The target is a CENP-V/GFA domain-containing protein from Gammaproteobacteria.

Target sequence: MISGQCHCGNVHIAIPKMTPTATSCNCSICYRLGAIWGHLTEQEVQITVGDAPLKSYSHGDNMIRFHHCSECGCQTHYSCVESGPDARLSVNYRMFDPTMLEQTQVRQLDGADTWQFIE

Starting nanobody sequence: QVQLVESGGGLVQPGGSLRLSCVASGFSSSGVFMMAMGWFRQAPGKEREGLSLINIFEGGRTSYSDSVKGRFTISRDNAKNTVYLQMNSLKPEDTAVYYCVARGLHPPEGEDYWGQGTQVTVSS

A model of the two together, with the target as the first chain:
């Protein structure tokens, strides 16, 4: 298991391994978050929350929730509104040691305009 | 299982109008989030042409190809499972199979989902 955490340590993320690719999206919210998404499933990811709760934000059609630590504000992951073991849970790789990004191919997604990867 | 089902195609005279519908299902149960939905068409012997997209995720921004801008209007139901294409001032060159398409939010492989198509024929 590989682990990451928000800056204050309140929210812990554990995953089996780095995904082969990761997504950097330029859509309105992802641009402001500055996130690098590793796309996994609910059953693959373990989220442990300490004393401060997660807060979430839903945007657009309210199909996903963007979660952040209520103490330090770090955006840790997003999840499906509809839960299930195969439901997408995407972790923000910026919560992991910065050198871990060398183990994945970060792909640029034009979510703002064309809705396609810019390769 | 993701499905897109088109309806509303048919035969119409030049200058006429048609309204296409596309109903999406199975996205939530498949763990797939839609970024955008829209319409492509393919006439016999021609490449598939993108016509219009509507953003599902970021509040309904639309785009149109130059070939249909001003004549076609994409819209969606507030429930977000259905998109429409209002086609006005139809011309014989609009004759094609019209496909509904959906683009996923942050897809690992960038795949689009396609409907079966509905035939539109514009002739006198």
């Amino acid at each position: 298991m590989i682990s990451g955490q928000c800056h204050c340590g309140n929210v812990h993320i554990a995953i089996p391994k780095m995904t082969p690719t990761a997504t950097s999206c330029n859509c309105s919210i992802c641009y402001r978050l500055g996130a690098i998404w590793g796309h996994l499933t609910e059953q693959e990811v373990q989220i442990t929350v300490g004393d401060a709760p997660l807060k979430s934000y839903s945007h657009g059609d309210n199909m996903i929730r963007f979660h952040h630590c209520s103490e330090c504000g770090c955006q840790t992951h997003y999840s499906c509104v509809e839960s299930g073991p195969d439901a997408r849970l995407s972790v923000n790789y910026r919560m992991f040691d910065p050198t871990m990004l060398e183990q994945t191919q970060v792909r640029q997604l034009d979510g703002a305009d064309t809705w396609q990867f810019i390769e | 299982q993701v499905q897109l089902v088109e309806s509303g195609g048919g035969l119409v005279q030049p200058g006429g109008s048609l309204r296409l519908s596309c109903v999406a299902s199975g996205f939530s149960s498949s763990g797939v989030f839609m970024m955008a939905m829209g319409w492509f068409r393919q006439a016999p012997g021609k490449e598939r042409e993108g016509l219009s997209l509507i953003n599902i995720f970021e509040g309904g921004r639309t785009s149109y190809s130059d070939s249909v801008k001003g004549r076609f209007t994409i819209s969606r139901d507030n429930a977000k499972n259905t998109v429409y294409l209002q086609m006005n001032s139809l011309k014989p060159e609009d004759t094609a199979v019209y496909y509904c398409v959906a683009r996923g939010l942050h897809p690992p492989e960038g795949e689009d989902y396609w409907g079966q198509g509905t035939q539109v024929t514009v002739s006198s």

Every judgment of binding here rests on a predicted interface score, and the structures too are computed rather than measured.

## Step 1: Glu58

We begin in the binder's CDR2, numbering sequentially along each chain, with glutamate 58 to lysine. Our reference, the starting design, cannot be placed reliably on the target, so we don't know what Glu58 touches. The variant ranks lower and is set aside. Its placement is also uncertain, so no contact explains the cost of reversing the charge.

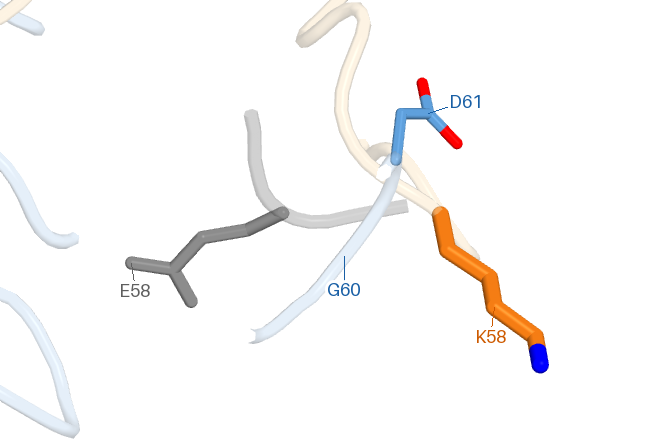
Glutamate 58 to lysine, with the old binder laid onto the new pose, shows the old side chain in gray, the new in orange, and target Gly60 and Asp61 in blue. Only one of the repeated predictions is pictured each time, with dashes for its possible hydrogen bonds; the description keeps to bonds found in a majority of the models.

## Step 2: Glu58

Now take glutamate 58 to aspartate, which keeps the charge and shortens the side chain by one carbon. The predicted effect is neutral. There is still no trustworthy pose to interpret, and the reference keeps its glutamate.

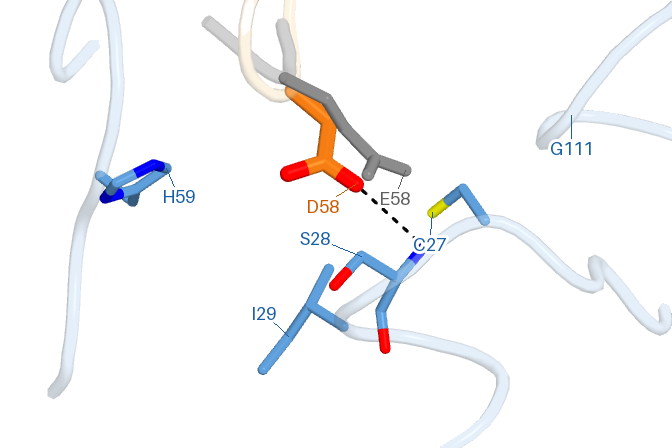
Glutamate 58 to aspartate is shown with target Cys27, Ser28, Ile29, His59 and Gly111.

## Step 3: Asn55 and Arg103

Two mutations come together: asparagine 55 to aspartate in CDR2 and arginine 103 to glutamine in CDR3. Neither original residue has known partners. The pair is inferior by the score, and we drop it. Both changes make the binder more negative, but without a settled pose we cannot say whether that matters.

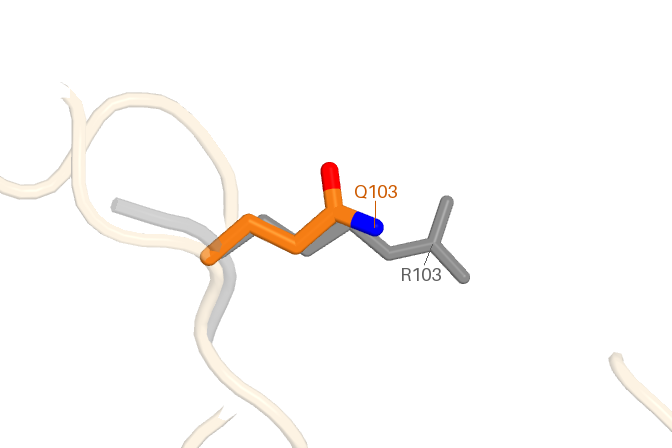
Arginine 103 to glutamine appears with the old binder laid onto the new pose and no target residue near enough to draw.

## Step 4: Asn55 and Arg61

Within CDR2, whose contacts are unresolved, we combine asparagine 55 to methionine with arginine 61 to leucine. This design ranks lower, so the reference stands. Trading two polar side chains for hydrophobic ones may remove useful hydrogen bonds, though the model is too uncertain to show it.

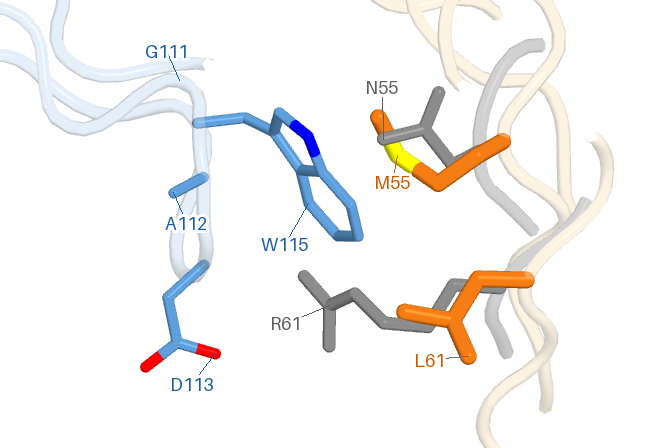
Asparagine 55 to methionine and arginine 61 to leucine are drawn with target Gly111, Ala112, Asp113 and Trp115.

## Step 5: Ser28

Over in the binder's CDR1, serine 28 to valine replaces a small polar residue, its partners unknown, with a branched hydrophobic one. The ranking is essentially unchanged. The binder's position remains in doubt, and serine stays.

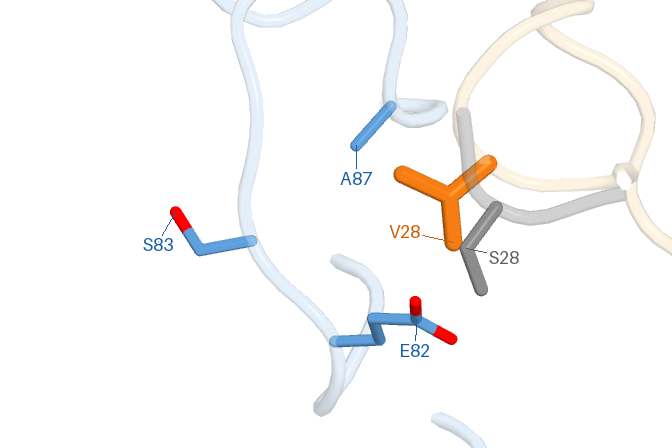
Serine 28 to valine is seen with target Glu82, Ser83 and Ala87, the old binder superimposed on the new pose.

## Step 6: Phe57

Next is phenylalanine 57 to leucine in CDR2, again with no dependable view of the original contacts. The predicted effect is negative, and we keep phenylalanine. Leucine is hydrophobic too, so the ring's size or flat shape may matter, but this variant offers no reliable structure to check.

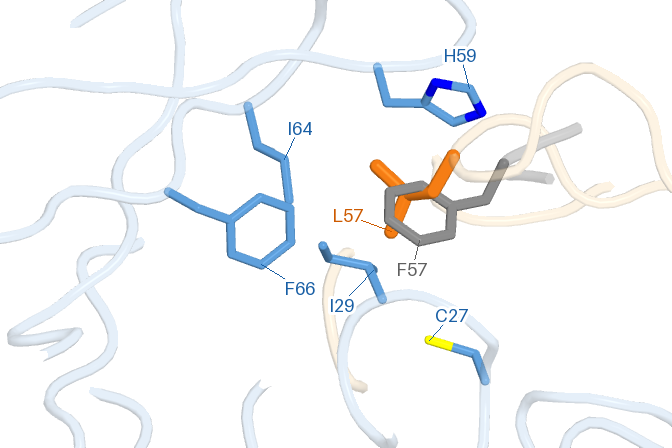
Phenylalanine 57 to leucine is shown among target Cys27, Ile29, His59, Ile64 and Phe66.

## Step 7: Met35

Methionine 35 to glutamine puts a polar side chain of similar length into CDR1. We cannot tell what the methionine touches. By the score, the two designs are about level, and the reference is unchanged.

This variant does have an interpretable pose: Gln35 hydrogen-bonds to the backbone of target Gly111 and rests against target Trp115. Plausible contacts, then, need not bring a higher rank.

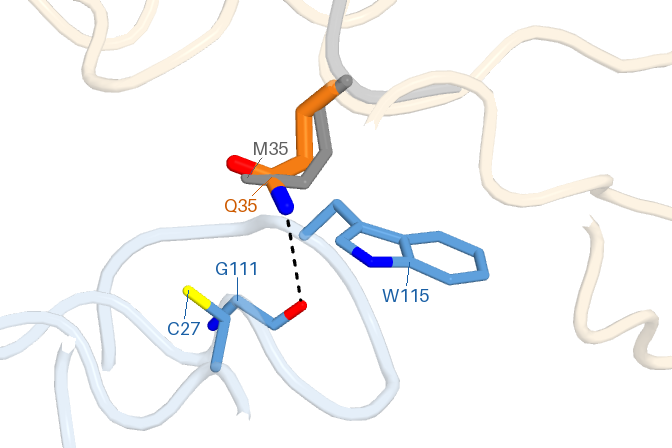
Methionine 35 to glutamine appears with target Cys27, Gly111 and Trp115.

## Step 8: Phe33 and Glu58

Here phenylalanine 33 to methionine in CDR1 accompanies glutamate 58 to aspartate in CDR2, both at positions without assigned contacts. The combination ranks about the same and is not retained. Its pose is unresolved, but since aspartate alone is neutral, position 33 seems able to do without its ring.

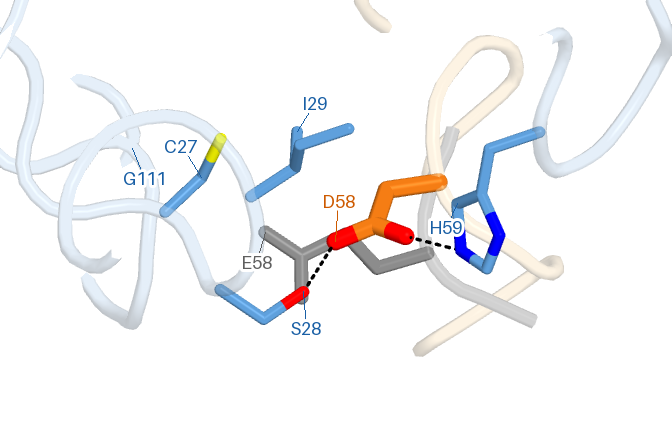
Glutamate 58 to aspartate is pictured with target Cys27, Ser28, Ile29, His59 and Gly111.

## Step 9: Leu53 and Glu58

We pair leucine 53 to tyrosine with glutamate 58 to isoleucine, two CDR2 sites whose partners we cannot identify. The result is inferior by the score and is discarded, again without a clear pose. Both variants lacking an acid at 58 rank lower, which suggests a preference for negative charge, although the tyrosine could be responsible here.

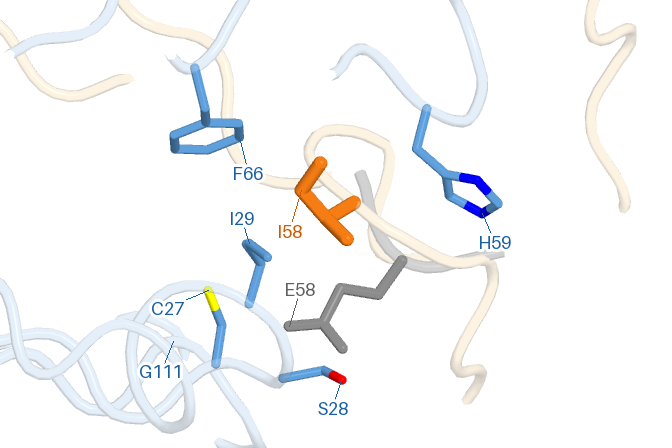
Glutamate 58 to isoleucine is drawn with target residues including Cys27, Ser28, His59 and Phe66.

## Step 10: Met35 and His106

Methionine 35 to glutamine returns, now with histidine 106 to valine in CDR3. The original contacts of both are unknown. The predicted effect is negative, and neither is kept. Because glutamine alone is neutral, suspicion falls on the valine or the combination, with no dependable geometry to tell us more.

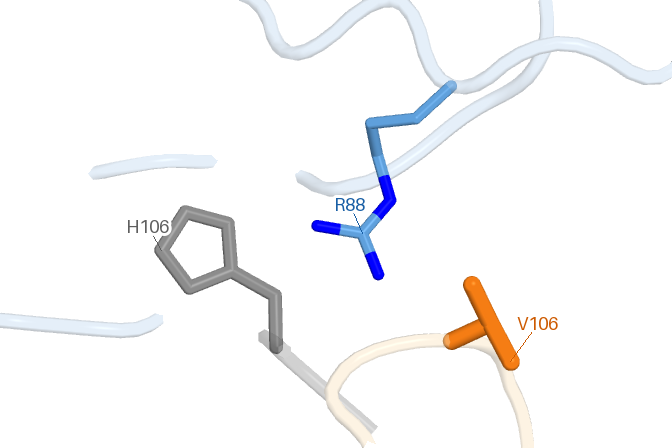
Histidine 106 to valine is shown with target Arg88, the old binder overlaid on the new pose.

## Step 11: Gly110

Glycine 110 to valine adds a side chain at a CDR3 position with no established contacts. The variant ranks far higher and becomes the reference.

The binder now has a well-defined pose, with Val110 against target Phe117. Valine probably supplies a hydrophobic surface for that ring, and it may also restrain a loop that glycine leaves flexible. As this mutation comes alone, it earns the credit.

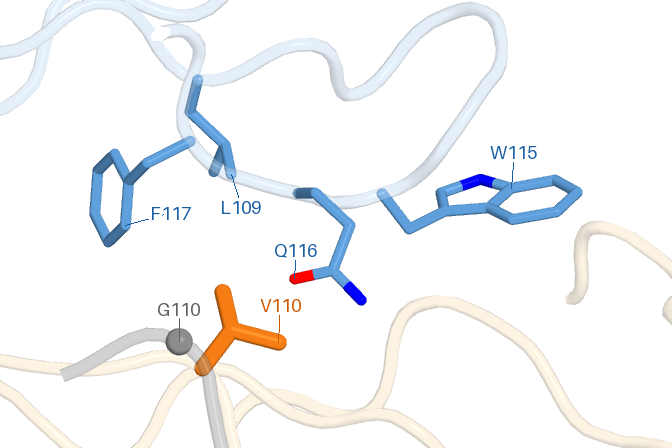
Glycine 110 to valine appears with target Leu109, Trp115, Gln116 and Phe117.

## Step 12: Ser30

With Val110 in place, we turn to serine 30 to alanine in CDR1. The serine makes no consistent contact with the target. The predicted effect is negligible, so serine remains. Ala30 only grazes target Asp86, as we might expect of a peripheral position.

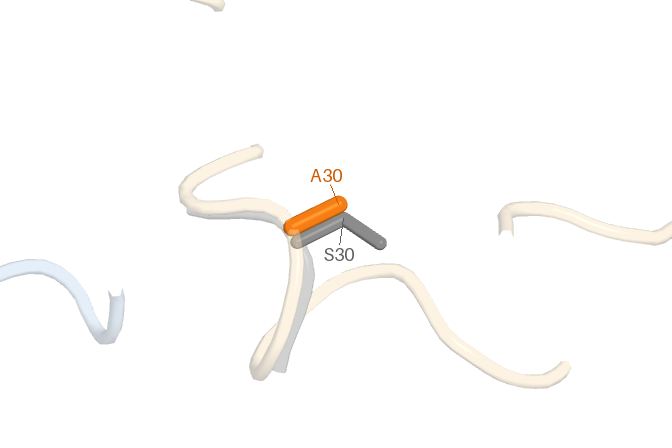
Serine 30 to alanine is shown with no target residue close enough to draw.

## Step 13: Phe33 and Met35

Consider phenylalanine 33 to leucine with methionine 35 to glycine, both in CDR1. Phe33 lies against target Ile64, and Met35 against target Leu109 and Trp115. The pair is superior by the score, and both mutations join the reference.

Leu33 now meets target Trp115, which Gly35 scarcely reaches. CDR2 adjusts too: binder Leu53 moves from target Trp115 to Thr114, and binder Asn55 leaves the same tryptophan to hydrogen-bond with the backbone of target Gly111. Binder Ile56 gains target Asp61, while binder Phe57 loses target Ile29. Smaller side chains may let the loops settle more comfortably, but we cannot credit either mutation separately.

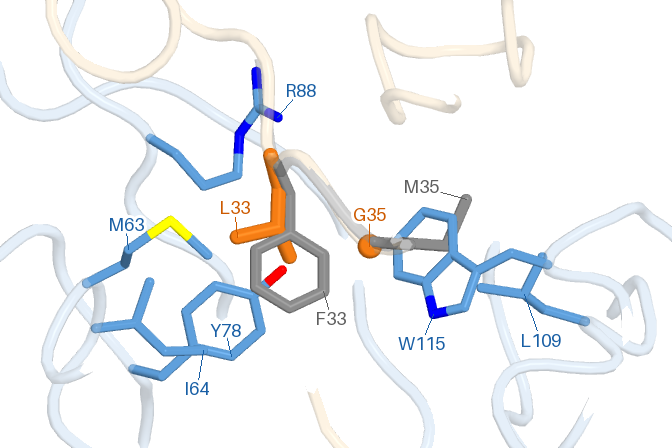
Phenylalanine 33 to leucine and methionine 35 to glycine are drawn with target residues including Ile64, Leu109 and Trp115.

## Step 14: Leu105 and Glu109

In CDR3 we make leucine 105 to glycine and glutamate 109 to arginine. Leu105 touches target His39, Trp115 and Phe117, while Glu109 forms a salt bridge with target Arg107. The predicted effect is strongly negative, and the reference holds.

Neither new residue keeps a steady contact. Nearby, contacts with target Met63 and Arg88 are reshuffled. Glycine removes hydrophobic packing, and arginine puts a positive charge where the target's own arginine had an acidic partner. Either loss, or both, could explain the drop.

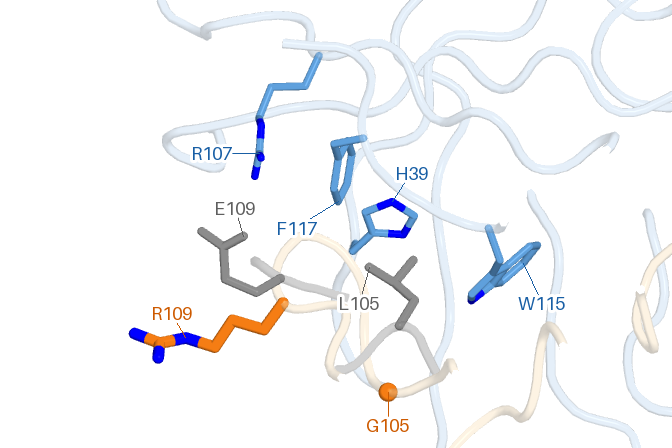
Leucine 105 to glycine and glutamate 109 to arginine appear with target His39, Arg107, Trp115 and Phe117.

## Step 15: Ser28 and Phe57

This step joins serine 28 to threonine in CDR1 with phenylalanine 57 to leucine in CDR2. Binder Ser28 touches target Glu82. Phe57 hydrogen-bonds through its backbone to target His59 and nestles against target Met63, Ile64 and Trp115. The design ranks lower and is left behind.

Thr28 adds a hydrogen bond to target Glu82 and a contact with target Ala87, but Leu57 retains only Trp115. Binder Glu58 also loses target Ala112, and binder Leu105 loses target Phe117. The missing ring is the likelier cause, since the same mutation ranks lower alone in step 6.

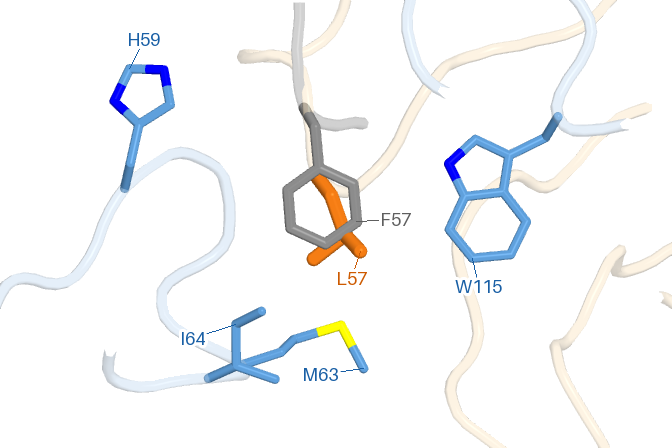
Phenylalanine 57 to leucine is seen with target His59, Met63, Ile64 and Trp115.

## Step 16: Gly35 and Arg103

Now we have glycine 35 to tryptophan in CDR1 and arginine 103 to serine in CDR3. Gly35 just brushes target Trp115. Arg103 hydrogen-bonds to the backbone of target Thr114 and lies along target Trp115 and Gln116. By the score this variant is far inferior, and neither mutation survives.

Trp35 reaches target Cys25, Leu109 and Trp115, while Ser103 keeps only a glancing contact with Trp115. Binder Asn55 trades its hydrogen bond for packing on that tryptophan, and binder Leu53 and Phe57 lose target Thr114 and Met63, respectively. Bulk at 35 may partly undo the rearrangement of step 13, though losing the arginine could matter as much.

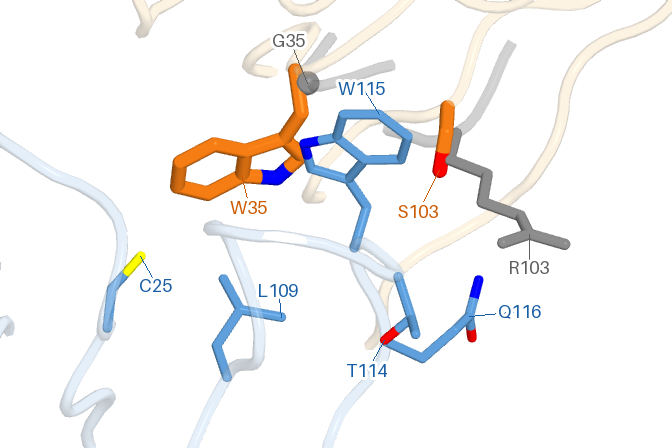
Glycine 35 to tryptophan and arginine 103 to serine are shown with target Cys25, Leu109, Thr114, Trp115 and Gln116.

## Step 17: Ala36 and Pro107

We combine alanine 36 to leucine in CDR1 with proline 107 to glycine in CDR3. Ala36 touches target Trp115, and Pro107 sits against target His39 and Arg88. The predicted effect is positive, making this the reference.

Leu36 keeps the tryptophan contact, and the backbone of Gly107 hydrogen-bonds to target Arg88. Binder Leu33 also gains that arginine, and binder Leu105 shifts from target His39 to target Leu109. In exchange, binder Leu53 leaves target Thr114, and binder Pro108 loses its backbone hydrogen bond to target Arg107. Leucine may fill space better while glycine frees the loop to turn, but their contributions are not separated.

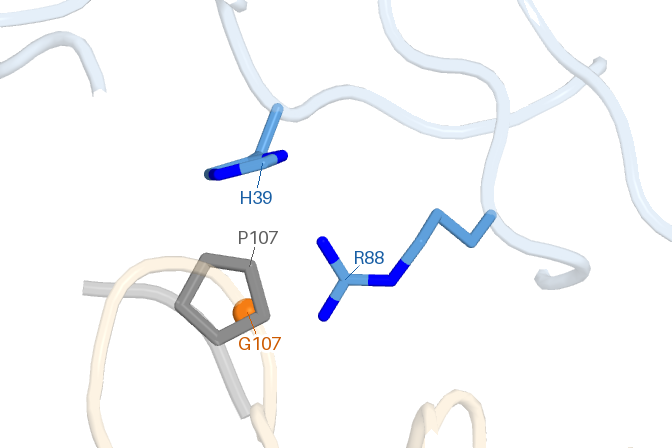
Proline 107 to glycine is pictured with target His39 and Arg88.

## The resulting design

That variant is the best of the series, with this sequence: QVQLVESGGGLVQPGGSLRLSCVASGFSSSGVLMGLMGWFRQAPGKEREGLSLINIFEGGRTSYSDSVKGRFTISRDNAKNTVYLQMNSLKPEDTAVYYCVARGLHGPEVEDYWGQGTQVTVSS

It carries Leu33, Gly35, Leu36, Gly107 and Val110, ranks far higher than the start, and has a confidently predicted interface.

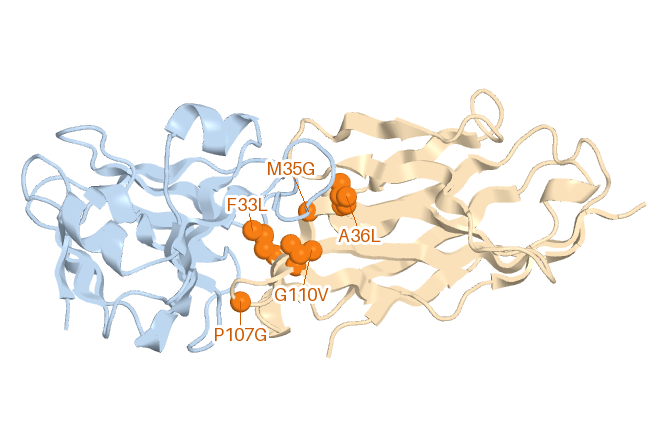
The whole final complex shows the target in pale blue and the binder in pale orange, with side chains that differ from the start as orange spheres.

So what does this target want? The predictions favor hydrophobic cover for target Leu109, Trp115 and Phe117. Binder Leu33, Leu36, Phe57, Arg103 and Leu105 surround the tryptophan, Leu105 reaches all three, and valine at binder position 110, against Phe117, is the one gain traced to a single mutation. They also favor an aromatic ring at 57 and, in their tested pairings, glycines at 35 and 107.

Around that patch, the favored design uses polar partners. Binder Asn55, Arg61 and Arg103 hydrogen-bond to the target backbone at Gly111, Ala112 and Thr114, and the binder backbone at 105 and 107 engages target Arg88. Binder Glu58 hydrogen-bonds to target Ser28, and aspartate is tolerated at 58 in the starting design. Salt bridges link binder Glu109 to target Arg107 and the binder's framework Arg76 to target Asp61.

The predictions argue against leucine at binder position 57 and against giving up the acid at 58. With less certainty, because these mutations come in pairs, they also disfavor tryptophan at 35, glycine at 105, a positive charge at 109, and replacing the hydrogen-bond donors at 55, 61 and 103.